The target was a bacterial DUF4258 domain-containing protein: MEINNIRDAVRDMRLVWNKHILERMMKRGVSREEVKQAILYGEIIEEYPNDYPFPSCLILYNHLRPLHIVAAYSEENRNAYIITAYIPDSDHFESDLKTRRVQ

The starting nanobody, numbered sequentially along its chain, was: EVQLLESGGGLVQPGGSLRLSCAASGFTVDDYVMSWVRQAPGKGPEWVSGIHDIIDYSYYADSVKGRFTISRDNSKNTLYLQMNSLRAEDTAVYYCAKSVYDGGPLVMDYRGQGTLVTVSS

All structures and effects on binding described here were computed predictions, not measurements.

## Round 1: Y57E and L106F

For binding, Y57E with L106F was predicted to be highly detrimental relative to the starting design, which remained the reference. Binder Tyr57 in CDR2 had rested against the target's loop residues Pro53 and Phe54, while binder Leu106 in CDR3 had only grazed target Asp51 and Tyr52. The variant could not be placed reliably. Glutamate may suit that nonpolar patch poorly, but neither mutation was tested alone.

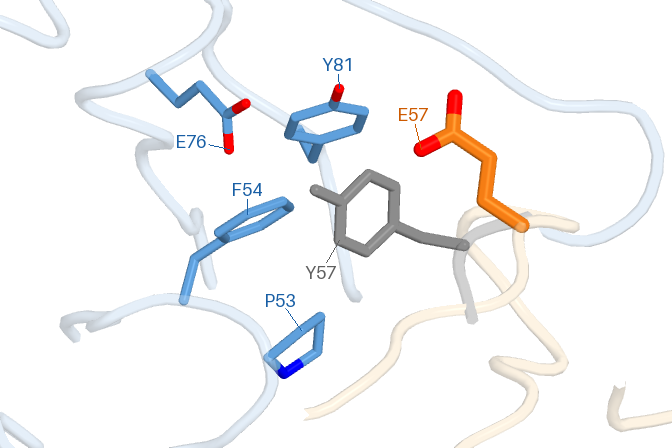
Y57E near target Pro53 and Phe54, with the old side chain in gray, the new one in orange and target residues in blue. Throughout, dashed lines are the polar contacts of just the one model drawn; the text goes by what most predictions agree on, which may be fewer bonds.

## Round 2: I54W and G103L

For the I54W and G103L variant, predicted affinity fell far below the reference. Binder Ile54 in CDR2 had nestled against target His20, Ile21 and Ile83, and binder Gly103 in CDR3 had made a backbone hydrogen bond to target Arg100. No dependable binding mode emerged, possibly because one or both larger side chains could not fit.

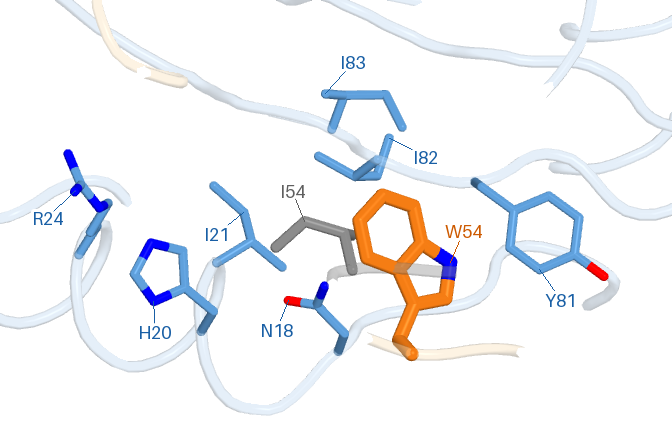
I54W among target Asn18, His20, Ile21 and Ile83.

## Round 3: D31N and G103I

Carrying D31N and G103I, the binder was expected to attach much less firmly. Its Asp31, in CDR1, and Gly103 had formed backbone hydrogen bonds to target Arg24 and Arg100, respectively, but the variant's position was uncertain. A branched residue in place of glycine may have distorted CDR3, although D31N could also have contributed.

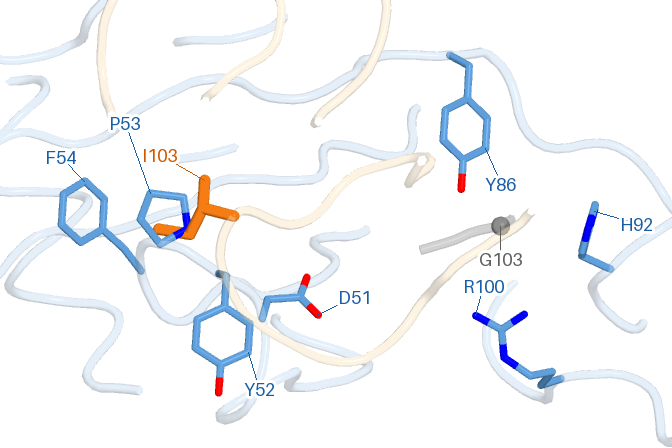
G103I laid onto the earlier design's pose, near target Tyr86, His92 and Arg100.

## Round 4: G104A

G104A alone was very harmful to predicted binding. Binder Gly104 in CDR3 had lain just within reach of target Tyr48, Val70, Tyr86 and Arg100. One added methyl group left no trustworthy complex, suggesting either very little room or a backbone shape that needs glycine.

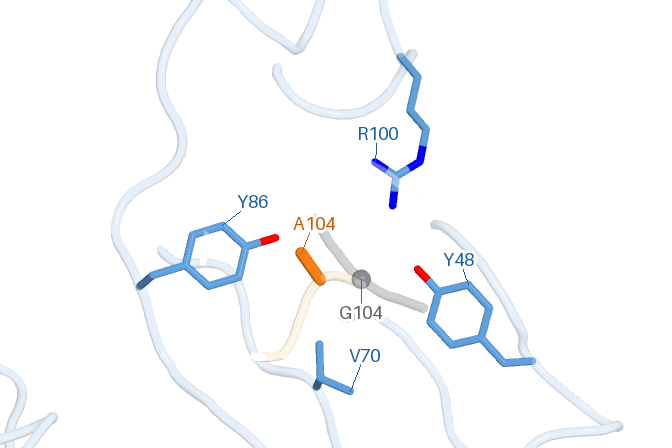
G104A beside target Tyr48, Val70, Tyr86 and Arg100.

## Round 5: L106V

With L106V, modelled affinity fell relative to the reference. Binder Leu106 had made only glancing contact with target Asp51 and Tyr52, yet the valine variant could not be positioned with confidence. Such light contacts did not explain the loss.

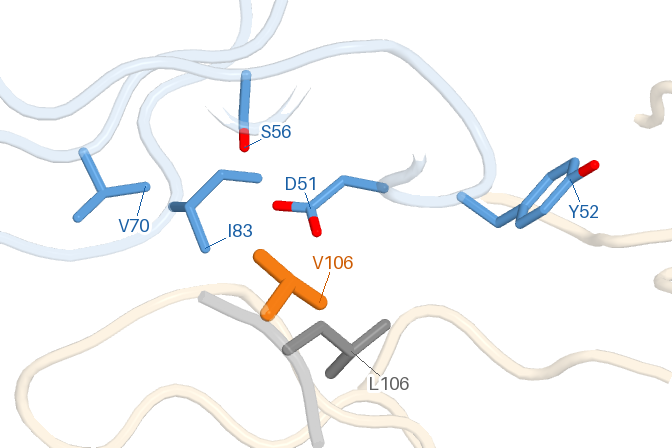
L106V near target Asp51 and Tyr52.

## Round 6: D30L

With D30L, the binder was predicted to hold about as firmly as the reference, and the mutation was not kept. Binder Asp30 in CDR1 had hydrogen bonded to His20 on a target helix, whereas leucine made no lasting contact. Those bonds apparently added little, perhaps because water could replace them.

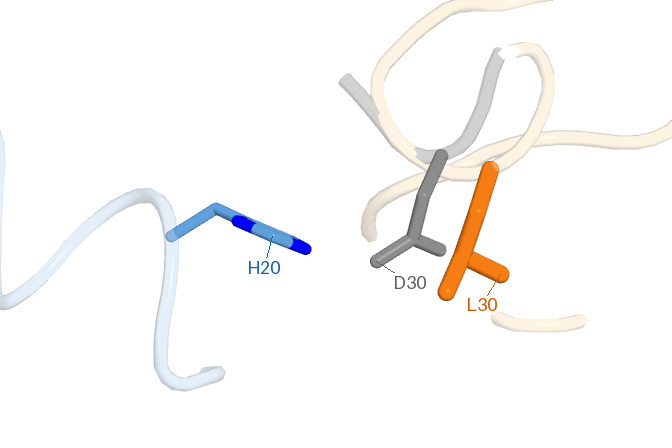
D30L next to target His20.

## Round 7: P105R

P105R benefited predicted binding and gave the new reference. Binder Pro105 in CDR3 had leaned on target Tyr48. Arginine kept that contact, formed a salt bridge with target Glu46 and lay against target Arg100 despite their like charges. Binder Gly104 also gained a backbone hydrogen bond to target Tyr86, and binder His52 reached target Ile83. Both the longer side chain and a backbone freed from proline may have helped.

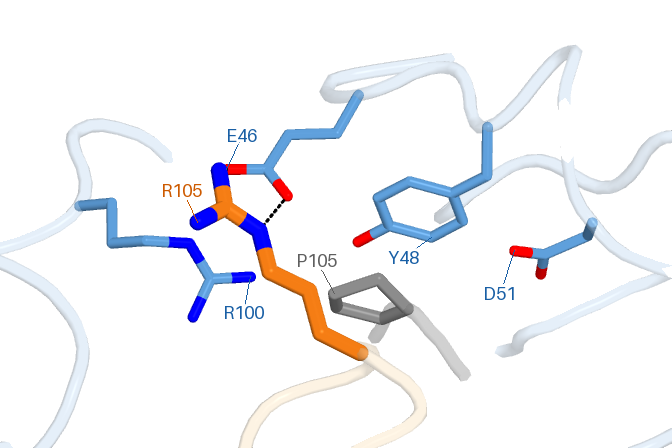
P105R with target Glu46, Tyr48 and Arg100.

## Round 8: D31V and G104Y

For D31V with G104Y, computed affinity dropped steeply. Binder Asp31 had hydrogen bonded to target His20 and Arg24, and the backbone of binder Gly104 to target Tyr48 and Tyr86. The variant had no well-defined placement. Since even alanine had been poorly tolerated at position 104, tyrosine was the likelier cause.

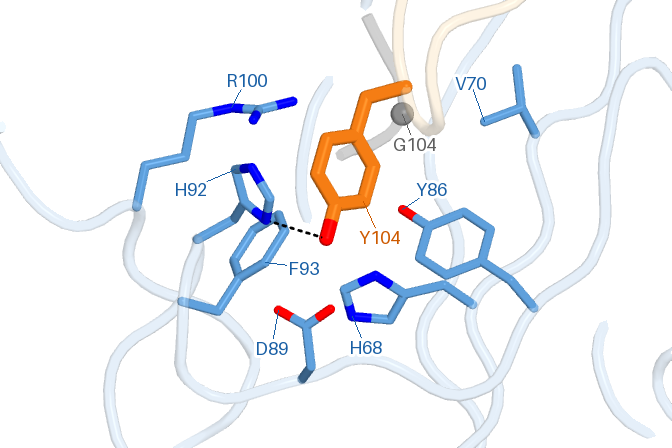
G104Y near target Val70, Tyr86 and Arg100.

## Round 9: I55D and Y59R

Bearing I55D and Y59R in CDR2, the binder was expected to attach less firmly. Its Ile55 had covered target Pro53, Phe54, Tyr81 and Ile83, whereas aspartate merely brushed target Asn18 and Tyr81. Binder Arg59 kept tyrosine's contact with target Tyr52 but traded target Pro53 for hydrogen bonds to the target backbone at Asn50 and Asp51. Binder Ile54 also lost target His20 and Ile21. The lost nonpolar contact probably outweighed the new bonds.

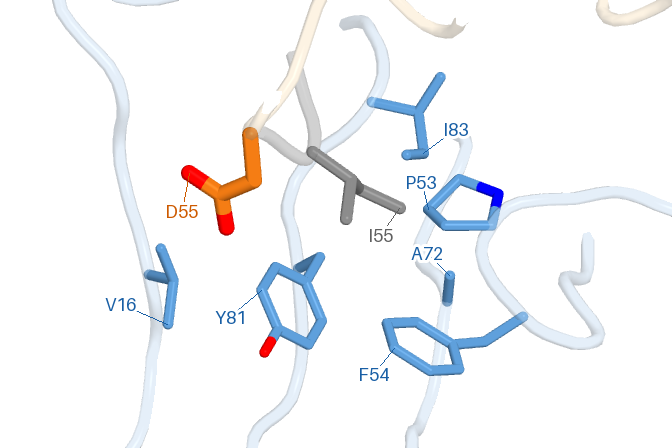
I55D among target Pro53, Phe54, Tyr81 and Ile83.

## Round 10: Y57M and Y101R

Together, Y57M and Y101R were beneficial to modelled binding, and both entered the reference. Binder Tyr57 had by then touched only target Pro53, while flexible methionine reached target Phe54 too. In CDR3, Arg101 lay against target Ile83, as tyrosine had. Binder Asp102 gained a salt bridge and a backbone hydrogen bond to target Arg100, while binder Gly103 lost its bond there. Neither mutation could be credited separately.

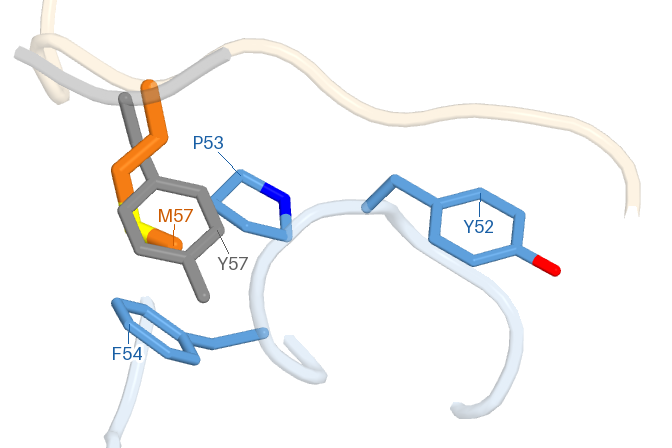
Y57M beside target Tyr52, Pro53 and Phe54.

## Round 11: I54V and D102P

For the I54V and D102P variant, predicted affinity rose, making it the reference. Binder Val54 retained isoleucine's contacts with target Asn18 and Ile83 and added target Ile21. Binder Pro102 gave up a hydrogen bond to target His92 and the salt bridge to target Arg100, but still rested on the former and bonded to the latter through its backbone.

Elsewhere, binder Arg101 gained a salt bridge to target Asp51, and the binder's framework Trp47 met target Tyr52. Proline may have stiffened CDR3 in a useful shape, though its effect was not isolated.

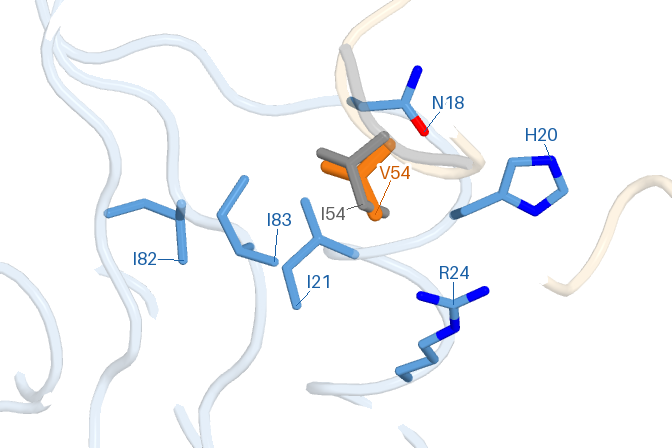
I54V with target Asn18, Ile21 and Ile83.

## Round 12: R101S

Carrying R101S, the binder was predicted to hold the target less firmly. Its Arg101 had paired with target Asp51 and lain along target Ile83, while serine made no persistent contact. It was presumably too short to do either job.

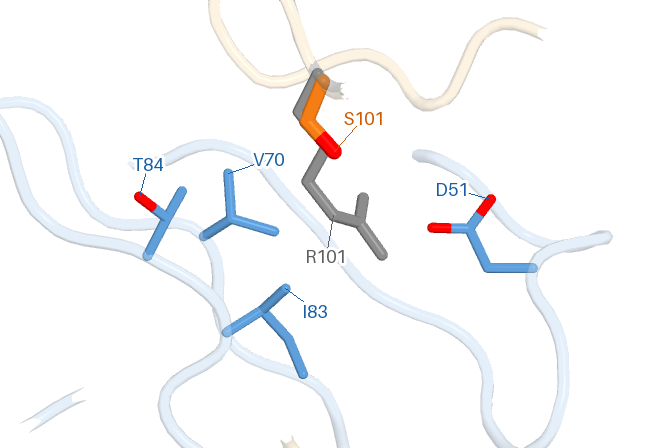
R101S near target Asp51 and Ile83.

## Round 13: R101F

R101F was strongly detrimental to predicted binding. Phenylalanine preserved the contact with target Ile83 but lost the salt bridge to target Asp51, and binder Val54 lost side-chain contact with target Asn18. The penalty exceeded serine's, suggesting that a rigid nonpolar ring near the acid cost more than simply removing the charge.

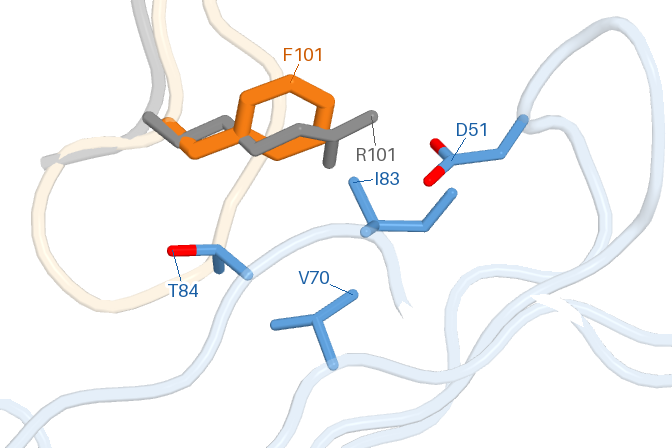
R101F with target Asp51, Val70 and Ile83.

## Round 14: D53L and G103Q

With D53L and G103Q, modelled affinity fell sharply. Binder Asp53 in CDR2 had formed a salt bridge with target Arg24, whereas leucine only skimmed target Asn18 and His20. Binder Asp31 lost its bond to that arginine too. Binder Gln103 kept glycine's backbone bonds to target Tyr86 and Arg100 and added contact with target His92 and Phe93, so the missing charge pair seemed the likelier cause.

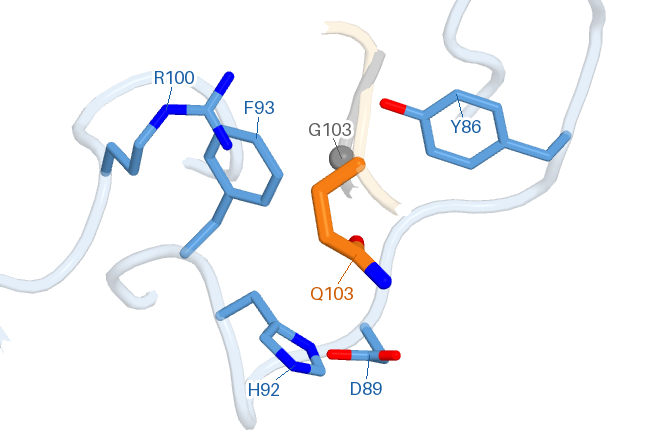
G103Q among target Tyr86, His92, Phe93 and Arg100.

## Round 15: D53T and R105S

With D53T and R105S, the binder was expected to attach far less firmly. Threonine lost the salt bridge to target Arg24, and serine lost the contacts with target Tyr48 and Arg100. The binder shifted, its Asp30 and Asp31 pairing with target Arg24 while its Trp47 and His52 left target Tyr52 and Pro53. The substitute salt bridges evidently did not compensate.

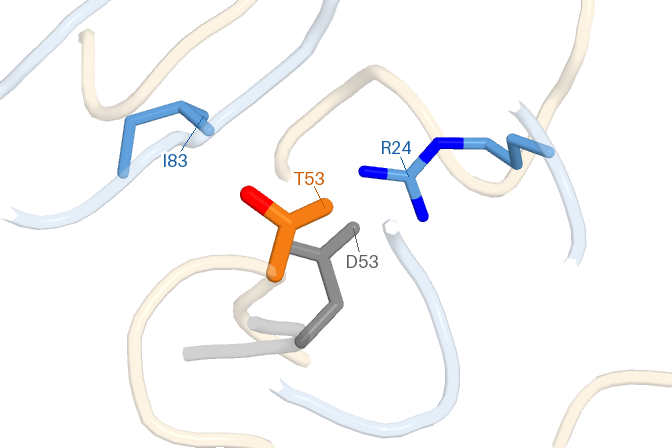
D53T near target Arg24 and Ile83.

## Round 16: D30H and H52M

D30H with H52M was very damaging to computed binding. Binder His30 settled against target His20, which aspartate had scarcely reached. Binder Met52 kept histidine's contact with target Pro53 but lost target Ile83. Nearby, binder Val54 lost target Ile21, and binder Ile55 lost target Pro53 and Ile83. Position 30 had tolerated leucine earlier, so a disturbance of CDR2 by methionine was the more plausible explanation.

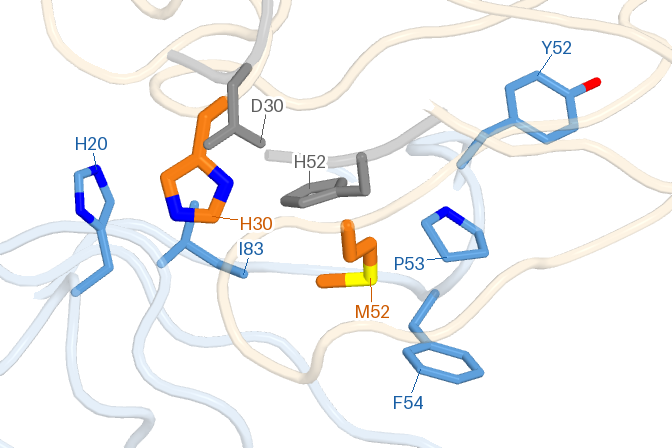
H52M and D30H with target His20, Pro53 and Ile83.

## Round 17: Y59M and R105W

For the Y59M and R105W variant, predicted affinity dropped far below the reference. Binder Tyr59 had lain against target Tyr52 and Pro53, and binder Arg105 against target Tyr48 and Arg100. No reliable complex was obtained, leaving it unclear whether the lost ring, the bulky tryptophan or both were responsible.

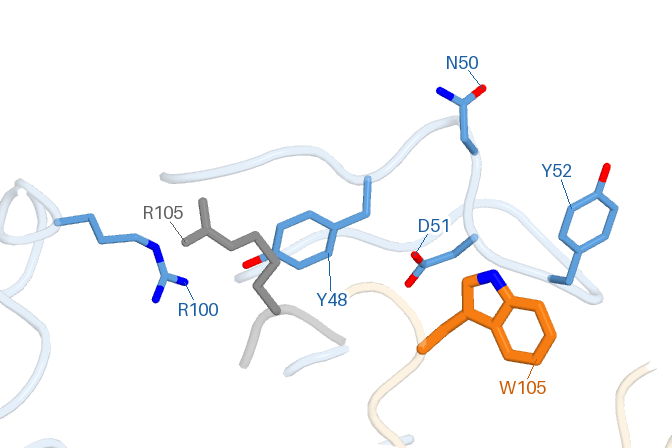
R105W laid onto the earlier design's pose, near target Tyr48 and Arg100.

## Round 18: R105T

Carrying R105T, the binder was predicted to attach much less firmly. Threonine removed the like-charge pairing with target Arg100 and hydrogen bonded to it, but gave up arginine's broader contact with that residue and target Tyr48. Covering this surface appeared to matter more than avoiding repulsion.

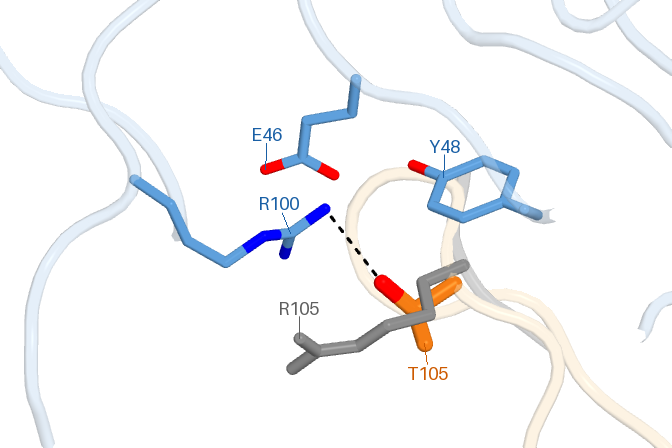
R105T beside target Glu46, Tyr48 and Arg100.

## Round 19: G104I

G104I was highly detrimental to modelled binding. The backbone of binder Gly104 had hydrogen bonded to target Tyr86, and the isoleucine variant found no convincing placement. As with alanine and tyrosine, a side chain here probably kept CDR3 from lying close to the target's strands.

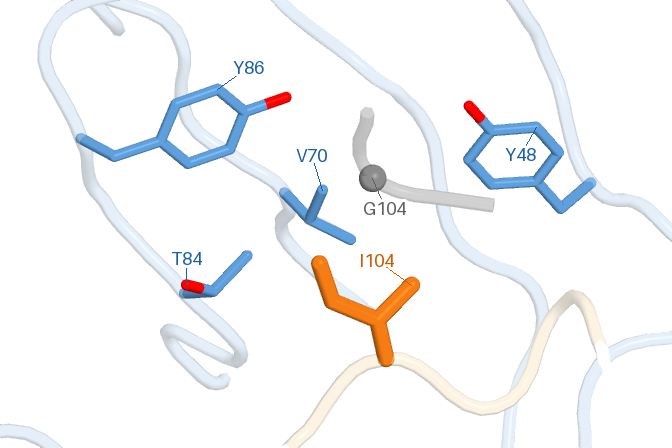
G104I laid onto the earlier design's pose, near target Tyr48, Val70 and Tyr86.

## Final design and target preferences

The best design was the reference from round 11, carrying I54V, Y57M, Y101R, D102P and P105R, and it was predicted to bind far better than the start: EVQLLESGGGLVQPGGSLRLSCAASGFTVDDYVMSWVRQAPGKGPEWVSGIHDVIDMSYYADSVKGRFTISRDNSKNTLYLQMNSLRAEDTAVYYCAKSVRPGGRLVMDYRGQGTLVTVSS

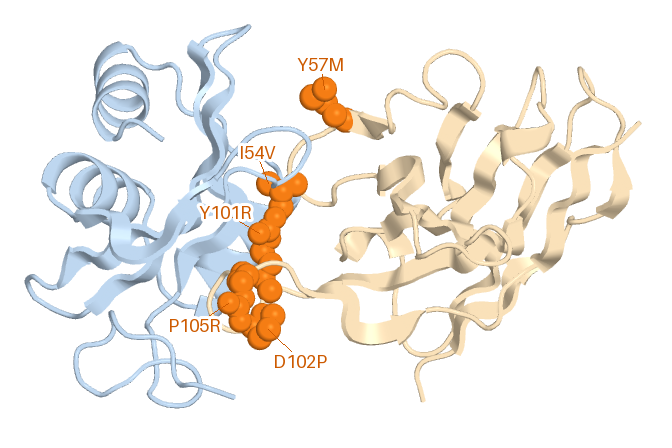
The final complex, with the target in pale blue, the binder in pale orange and side chains that differ from the start as orange spheres.

The predictions favored an interface carried by CDR2 and CDR3. In CDR2, they favored nonpolar Val54, Ile55 and Met57 across target Ile21, Pro53, Phe54, Tyr81 and Ile83. The rings of binder His52 and Tyr59 suited the target loop around Pro53, and an acid at binder position 53 complemented target Arg24. These preferences came from paired mutations, so each was less certain individually.

In CDR3, single mutations supported arginine at 101 to reach target Asp51 and Ile83, glycine at 104, arginine at 105 to cover target Tyr48 and Arg100, and leucine over valine at 106. Binder Pro102 and Gly103, supported only by paired mutations, supplied backbone hydrogen bonds. Position 30 in CDR1 appeared to matter little.

The predictions disfavored every side chain tried at binder position 104, and short or aromatic replacements for either CDR3 arginine. More tentatively, they argued against acids at 55 or 57, extra bulk at 54 or 103, and removing the binder's His52 or Asp53.